# Designing a minibinder for a filamentous hemagglutinin domain protein

The target is a filamentous hemagglutinin N-terminal domain-containing protein from Pseudomonas corrugata.

Target sequence: PYGITCNGCGFINTPQATLTTGKPIVENGQVSRYQVDQGSVTVEGAGLNATNVDRFEIITRSAKINAEIQAKNLTIVAGR

Starting binder: SDDDDDDDSVRLKIRLPPGTERLQLNLPGLEINLKNVNADEINIVIHVDREDAEEIIKKVKKLFPDAEVEILD

Backbone model:
């Protein structure tokens, strides 16, 4: 089982950050979307602090958020 | 038909109002148990079976009456 677990995660200053278990699909030299077949993102313990980014995304097959999240714009994409 | 029907699911976009501090939501593929979320904007996009979509929308609207819920084909 493929997965990412955040326990006290932080991010550097950047306009956008994406935490994903998916594979990037590149079109015209740019990532156009993520192909998510499996995997999970779990936020637990000390949680996740993404206040240094303007937009934060989690893109995964399954998301389990059981801790504090601090962010500016939070988007969670879960499922197939 | 010629349509690709290997996926009988839809995407639901749930936009929560600014100032949401608690978020407890259990949906297919998504388990959120937060008593302290601090975000200006929260968007949740989930994939659900098309036949379950209306029930899930009702559940979300009952839990978050001010939330906007949109079906993304």
């Amino acid at each position: 089982p493929y997965g990412i677990t955040c326990n006290g995660c932080g991010f550097i200053n950047t306009p956008q950050a994406t935490l994903t278990t998916g594979k990037p699909i590149v079109e015209n030299g740019q990532v156009s979307r993520y192909q998510v077949d499996q995997g999970s993102v779990t936020v637990e313990g000390a949680g996740l602090n993404a206040t240094n980014v303007d937009r934060f995304e989690i893109i995964t097959r399954s998301a389990k958020i059981n801790a504090e999240i601090q962010a500016k714009n939070l988007t969670i994409v879960a499922g197939r | 038909s010629d349509d690709d029907d290997d996926d009988d699911s839809v995407r639901l976009k749930i936009r929560l109002p600014p100032g949401t501090e608690r978020l407890q939501l259990n949906l297919p593929g998504l388990e959120i148990n937060l008593k302290n979320v601090n975000a200006d904007e929260i968007n949740i996009v989930i994939h659900v079976d098309r036949e379950d979509a209306e029930e899930i929308i009702k559940k979300v609207k009952k839990l978050f009456p001010d939330a906007e819920v949109e079906i993304l084909d």

All structures and outcomes here come from a prediction model rather than measurement, and real binding may differ.

## The binder's third and fourth strands

The binder's Val37, in a loop, grazes the target's Ile69, and Ile44, on the fourth strand, grazes Ile76. Does the binder attach better after V37L and I44T? No, it is predicted to attach less well, so the starting design remains the current lead. Leu37 sits more firmly against Ile69, while Thr44 still only brushes Ile76. A polar group beside that hydrophobic residue may be costly, but neither mutation is tested alone.

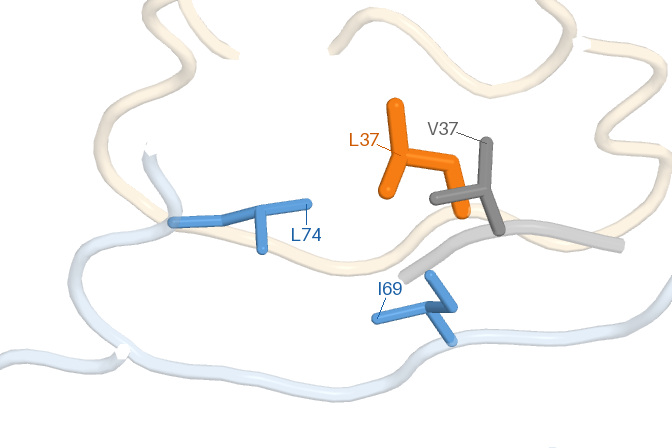
V37L near the target's Ile69 and Leu74, with the old side chain in gray, the new one in orange and target residues in blue. Throughout, dashed lines are the polar contacts of just the one model drawn; the description keeps to bonds found in a majority of the models.

The next variant combines L30F, E31R, N38D and N43D. On the binder's third strand, Leu30 rests on the target's Ala78, and Glu31 lies against Lys64 while making backbone hydrogen bonds to Ala63 and Ile65. Asn38 bonds likewise to Ile69 and Ala71, and Asn43 to Leu74 and Ile76, with its side chain on Thr75.

Would you agree that this variant is the better binder? The model disagrees and expects worse binding. Phe30 and both aspartates keep the old contacts, but Arg31 only skims Ala63, and the binder's Gly29 loses its backbone bond to that residue. Repulsion between Arg31 and the target's Lys64 could be loosening the strand, though the other mutations may contribute.

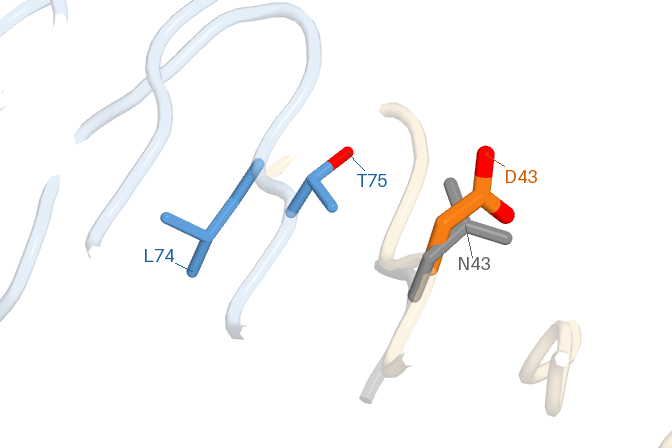
N43D beside the target's Leu74 and Thr75.

What does N43E alone do, at the binder position that lies over the target's Thr75? Nothing notable: predicted binding holds steady. Glu43 keeps the Thr75 contact and the backbone bonds to Leu74 and Ile76, so a negative charge seems tolerable here.

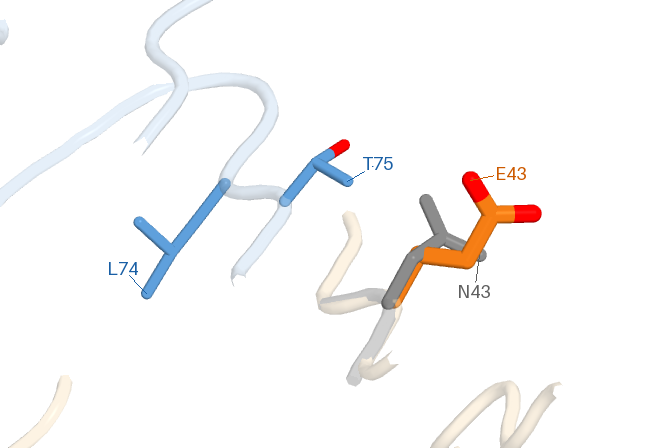
N43E with the target's Leu74 and Thr75.

N43H changes the same residue, and I46V shortens a binder side chain that just reaches the target's Ala78. If these were the only differences from the current lead, would binding stay the same? Yes, it is expected to stay about level. His43 preserves the asparagine's contacts and Val46 still grazes Ala78, so the strand pairing appears undisturbed.

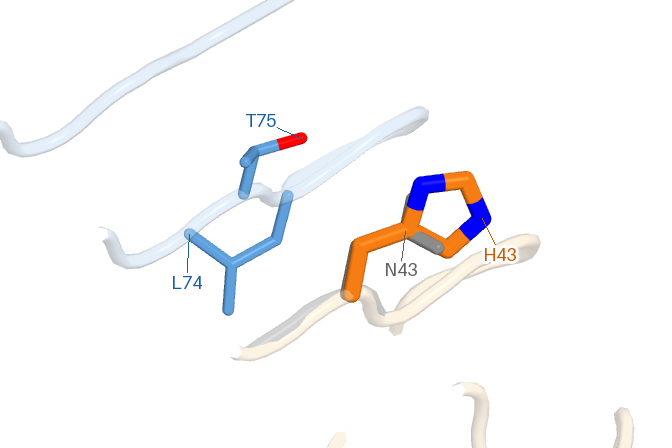
N43H next to the target's Leu74 and Thr75.

The binder's Glu41 makes backbone hydrogen bonds to the target's Lys72 and Leu74. Would E41A count as affinity maturation? Yes, predicted affinity rises, and this variant becomes the current lead. Ala41 keeps those bonds and nestles against Asn73, while the binder's Leu34 lets go of Glu68. The small side chain may fit this particular design more easily, but the contacts offer only a thin explanation.

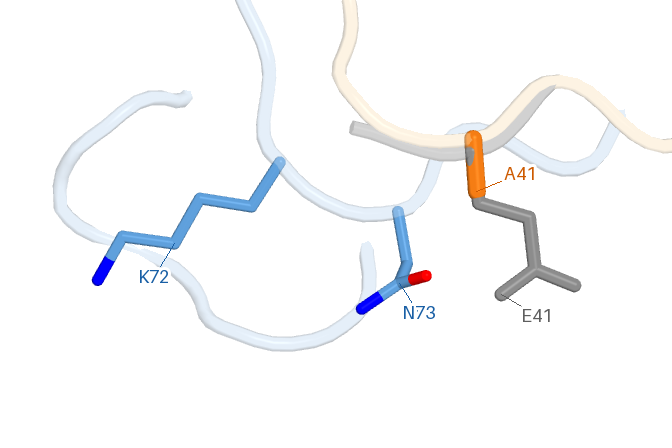
E41A near the target's Lys72 and Asn73.

Now come I32L, L34I, K35P and I42T. In the current lead, Ile32 lightly touches the target's Ala63 and Ile76, Leu34 leans on Ile65, Lys35 has no lasting partner, and Ile42 brushes Leu74. Can you say whether the binder attaches better with these mutations? It does in the prediction, and all four carry forward alongside Ala41.

Leu32 and Ile34 both settle against the target's Ile65, with Ile34 also reaching Glu68. Pro35 meets Ala67, and Thr42 sits on Leu74. Better-fitting side chains and a loop stiffened by proline are plausible reasons, but no single mutation can take the credit.

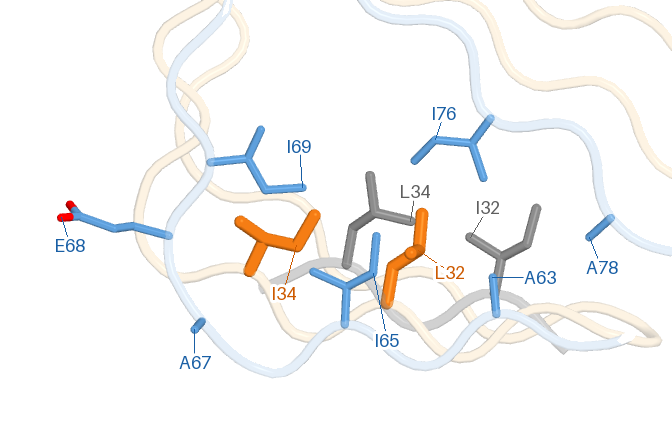
L34I and I32L among the target's Ala63, Ile65, Ala67, Glu68, Ile69, Ile76 and Ala78.

## Around the target's Lys72 and Asn73

A41E restores glutamate where the binder's alanine now pairs with the backbone of Lys72 and Leu74. Would you agree that it beats the current lead? The prediction puts them about equal, so Ala41 stays. Glu41 makes the same backbone bonds, and the binder's Ser9 picks up a hydrogen bond to the target's Arg80. Alanine's earlier advantage therefore seems to depend on its surroundings.

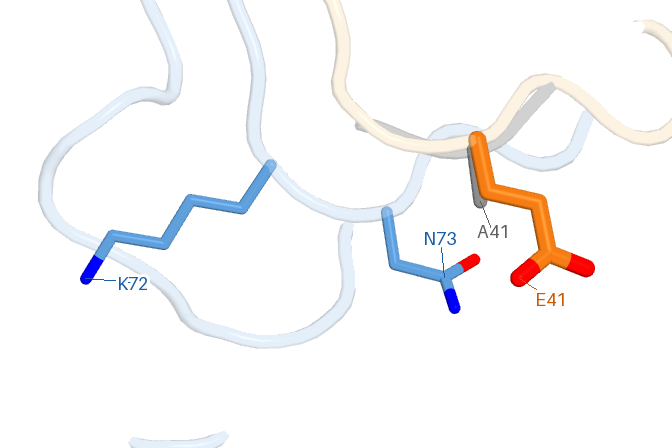
A41E beside the target's Lys72 and Asn73.

The binder's Asp40, in the loop before the fourth strand, bonds to the backbone of the target's Lys72 and rests against that residue. What does D40E do to binding? Little changes in the prediction. Glu40 retains both interactions and the negative charge, and its extra length finds no new partner.

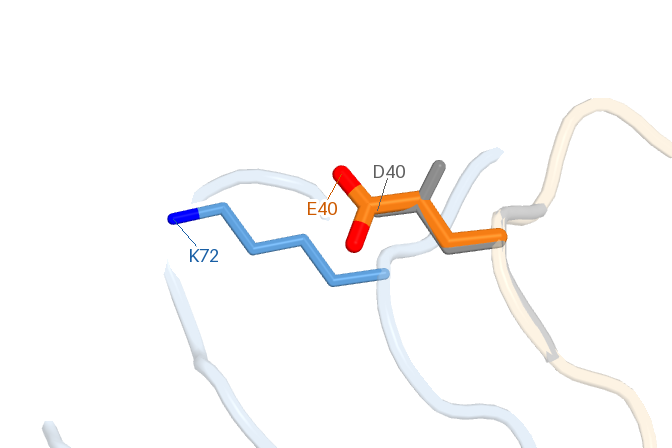
D40E with the target's Lys72.

Consider G29D, D40Q, A41S and N43E together. The binder's Gly29 bonds to the backbone of the target's Ala63, while Asp40, Ala41 and Asn43 pair along Lys72 to Ile76, with Asn43 covering Thr75. With only these differences, would binding remain the same? Yes, the computed result is about even.

The backbone bonds all survive. Asp29 adds a salt bridge to Arg61 and touches Gly79, Gln40 stays on Lys72, and Ser41 meets Asn73, while Glu43 slips off Thr75. Gains and losses may cancel, or the salt bridge may be worth little, as is common when water competes for the charges.

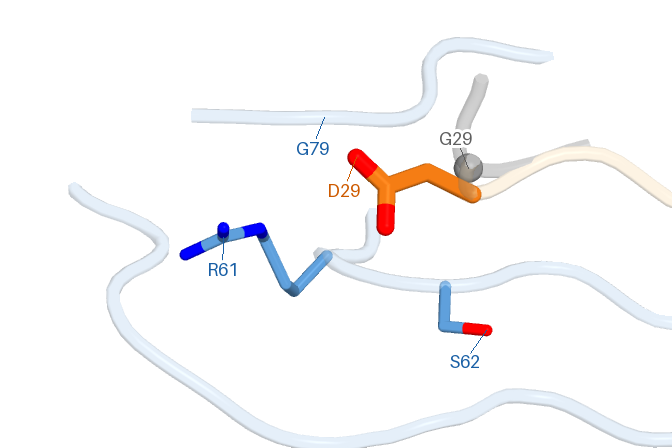
G29D near the target's Arg61, Ser62 and Gly79.

L30F enlarges a binder residue that lightly touches the target's Ala63, Ile76 and Ala78, and D40A trims the side chain lying against Lys72. Is this an affinity-maturing pair? No, it erodes predicted affinity. Phe30 presses more closely on those same neighbors, while Ala40 keeps only its backbone bond to Lys72. The ring may crowd the interface, or the lost lysine contact may matter.

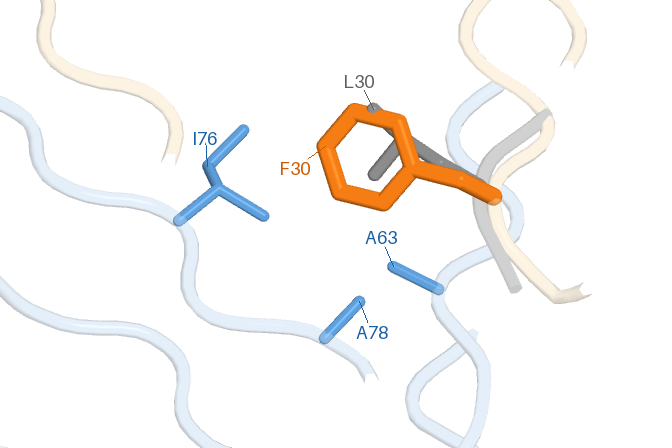
L30F among the target's Ala63, Ile76 and Ala78.

D40G removes the side chain next to the target's Lys72 entirely, and A41S adds a hydroxyl to the residue paired with Lys72 and Leu74. Does the binder attach better now? No, it is expected to attach about as before. The backbone bonds persist, and Ser41 hydrogen-bonds to Asn73. Losing the side-chain contact with Lys72 is tolerated here, which casts suspicion on Phe30 in the previous variant, although Ser41 could be compensating.

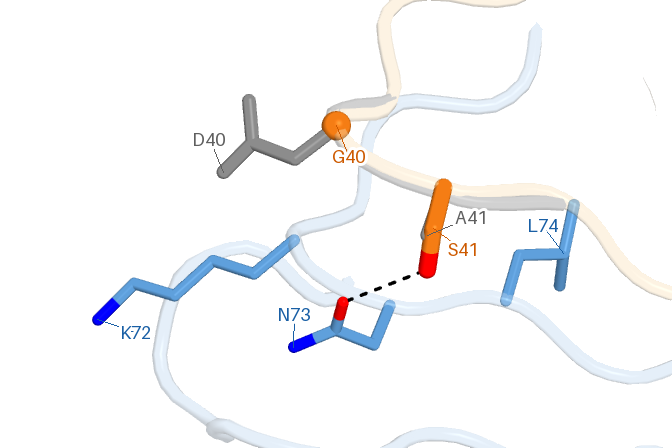
A41S and D40G beside the target's Lys72, Asn73 and Leu74.

A41R puts a long, positive side chain on that same backbone-paired binder position. Agree or disagree that it binds better than the current lead? The model disagrees, finding it about equal. Arg41 keeps the bonds to Lys72 and Leu74 and lies along Asn73. In this background, the position seems to contribute mainly through its backbone.

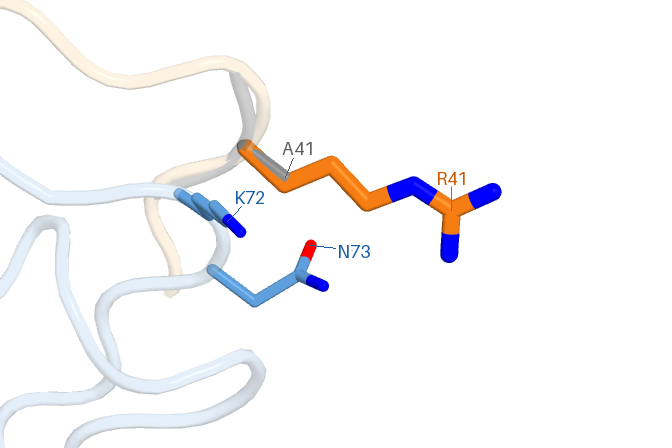
A41R near the target's Lys72 and Asn73.

## Along the target's Ala63 to Ile65 and Ile76 to Arg80

The binder's Leu30 sits loosely by the target's Ala63, Ile76 and Ala78, and Glu31 lies on Lys64 while pairing with Ala63 and Ile65. What do L30F and E31W do to binding? They weaken it sharply in the prediction.

Phe30 contacts Ile76, Val77 and Ala78, and Trp31 preserves the glutamate's contacts, so the contacts alone do not explain the drop. Two adjacent rings may be hard to accommodate, and tryptophan gives up the negative charge beside Lys64. Phe30 is again part of a poorer variant, though never in isolation.

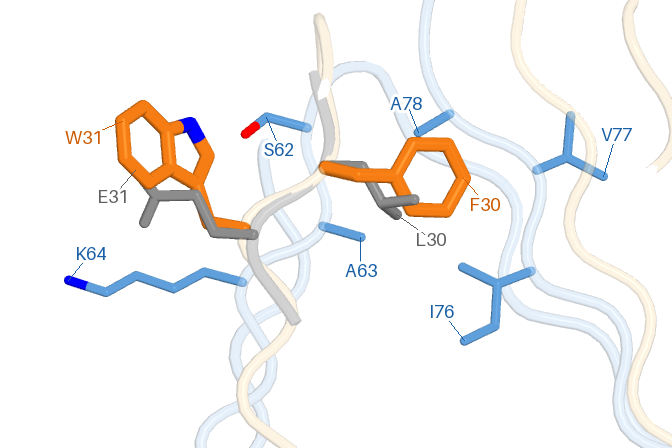
E31W and L30F with the target's Ser62, Ala63, Lys64, Ile76, Val77 and Ala78.

The binder's Leu32 rests on the target's Ile65. If L32F were the only difference, would binding remain the same? Yes, modelled binding hardly moves. Phe32 reaches both Ile65 and Ile76, while the binder's Ile34 loses touch with Glu68. This hydrophobic spot appears to have room for a ring without rewarding it.

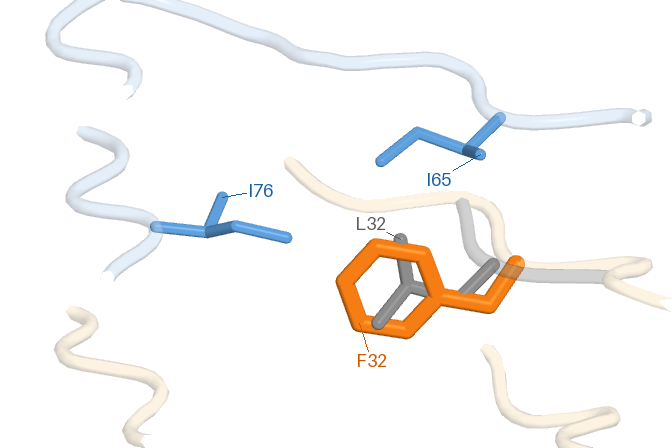
L32F beside the target's Ile65 and Ile76.

The binder's Val45 covers the target's Val77 and makes backbone bonds to Ile76 and Ala78. Would V45I mature affinity? No, predicted affinity stays flat. Ile45 reproduces those contacts, probably because both residues are hydrophobic and branched near the backbone, a shape that suits strands.

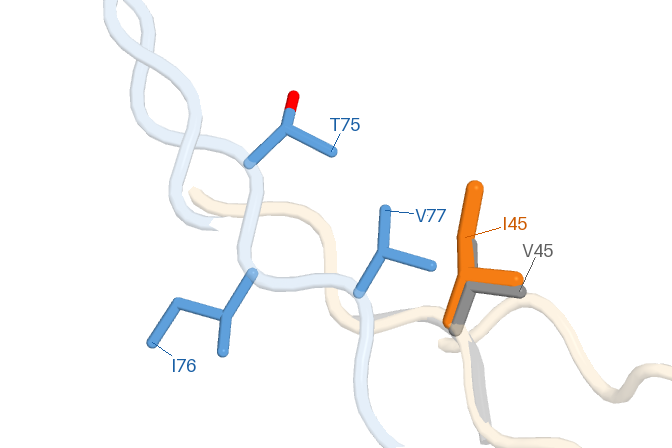
V45I near the target's Thr75, Ile76 and Val77.

I46P changes the binder residue that grazes the target's Ala78, and E55R reverses the charge of a helix residue with no regular target contact. Does the binder attach better after these mutations? Yes, it is predicted to, and this variant becomes the current lead.

Pro46 still only grazes Ala78, and Arg55 finds no steady partner. What changes is the binder's Arg11, on the first strand, which now hydrogen-bonds to the backbone of Ala78, Gly79 and Arg80. The effect looks indirect: either mutation, or both, may help position that arginine.

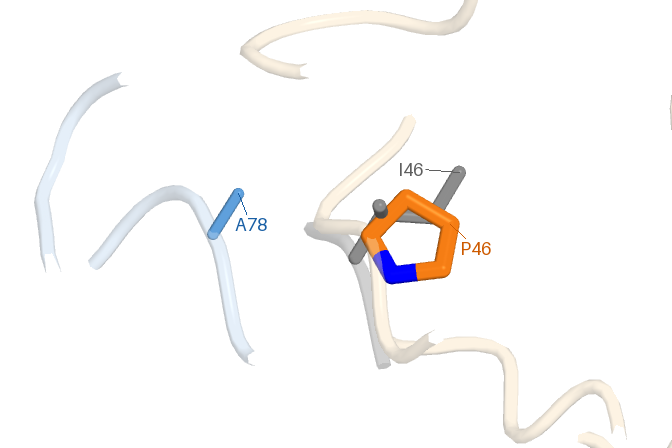
I46P next to the target's Ala78.

Next are D40N and N43I. The binder's Asp40 pairs with and leans on the target's Lys72, while Asn43 pairs with Leu74 and Ile76 and, in the current lead, also hydrogen-bonds to Thr75. Would you agree that this variant binds better? The model disagrees and predicts a weaker binder.

The strand pairing slips. Asn40 bonds to both Lys72 and Leu74, Thr42 takes over the backbone bonds of position 43, and Ile43 merely brushes Ile76. Arg11 loses its hold too. Isoleucine may favor a different alignment from the polar residues tried at 43, though Asn40 could share responsibility.

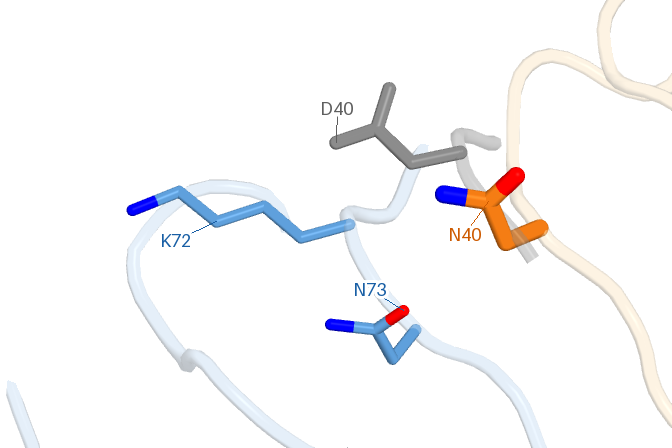
D40N beside the target's Lys72 and Asn73.

Take R11W, N33Y, N43S and V45I together. The binder's Arg11 holds the target's backbone from Ala78 to Arg80, Asn33 pairs with Ile65, and Asn43 and Val45 pair along Leu74 to Ala78 while covering Thr75 and Val77. What do these mutations do to binding? Predicted binding falls steeply, and the model cannot place the binder reliably, leaving no new contacts to interpret. Tryptophan is unlikely to reproduce the arginine's hydrogen bonds, making R11W a suspect. V45I was tolerated alone earlier, but Tyr33 and Ser43 cannot be cleared.

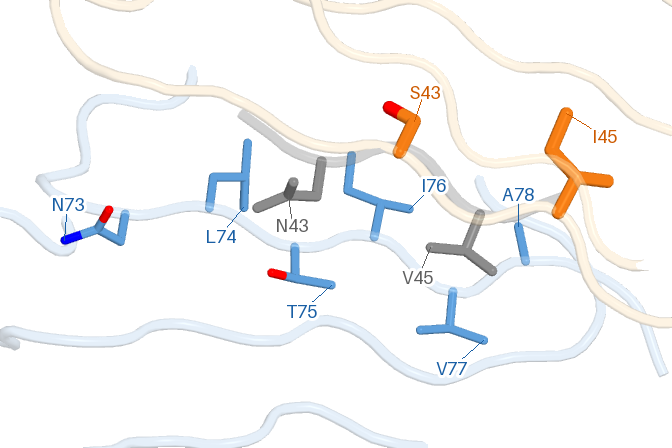
N43S and V45I along the target's Asn73 to Ala78.

## What this target wants from a binder

The best design overall carries I32L, L34I, K35P, E41A, I42T, I46P and E55R. It is predicted to bind far better than the start, with a confidently modelled interface.

Final binder: SDDDDDDDSVRLKIRLPPGTERLQLNLPGLELNIPNVNADATNIVPHVDREDAERIIKKVKKLFPDAEVEILD

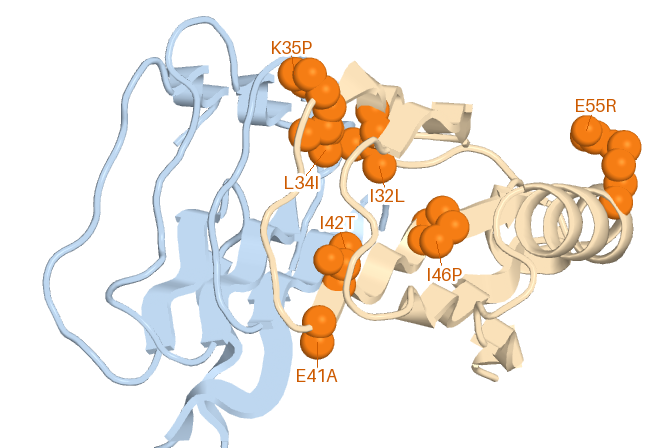
The final complex, with the target in pale blue, the binder in pale orange and side chains that differ from the start as orange spheres.

The predictions favor backbone pairing above all. Binder positions 29, 31 and 33 run along the target's Ala63 to Ile65, positions 36, 38 and 40 follow the loop from Ile69 to Lys72, and positions 41, 43, 45 and 47 track Lys72 to Ala78.

Around that framework, they favor moderately sized nonpolar side chains: Leu30 on the target's Ala78, Leu32 and Ile34 on Ile65, Pro35 on Ala67, Ile44 on Ile76, and valine or isoleucine at 45 on Val77. The preferred design also has Thr42 on Leu74, Glu31 beside Lys64, polar Asn43 over Thr75, and Arg11 bonded to the backbone of Ala78 to Arg80, possibly helped by Pro46 or Arg55. Positions 40 and 41 accept varied side chains while the pairing stays aligned.

The models argue against phenylalanine at 30, arginine or tryptophan at 31, isoleucine at 43, tryptophan at 11, and Leu37 combined with Thr44. Each warning comes from variants with several mutations, so individual blame remains uncertain. Extra contact is not enough here, and the predictions favor a snug fit that keeps the strands in register.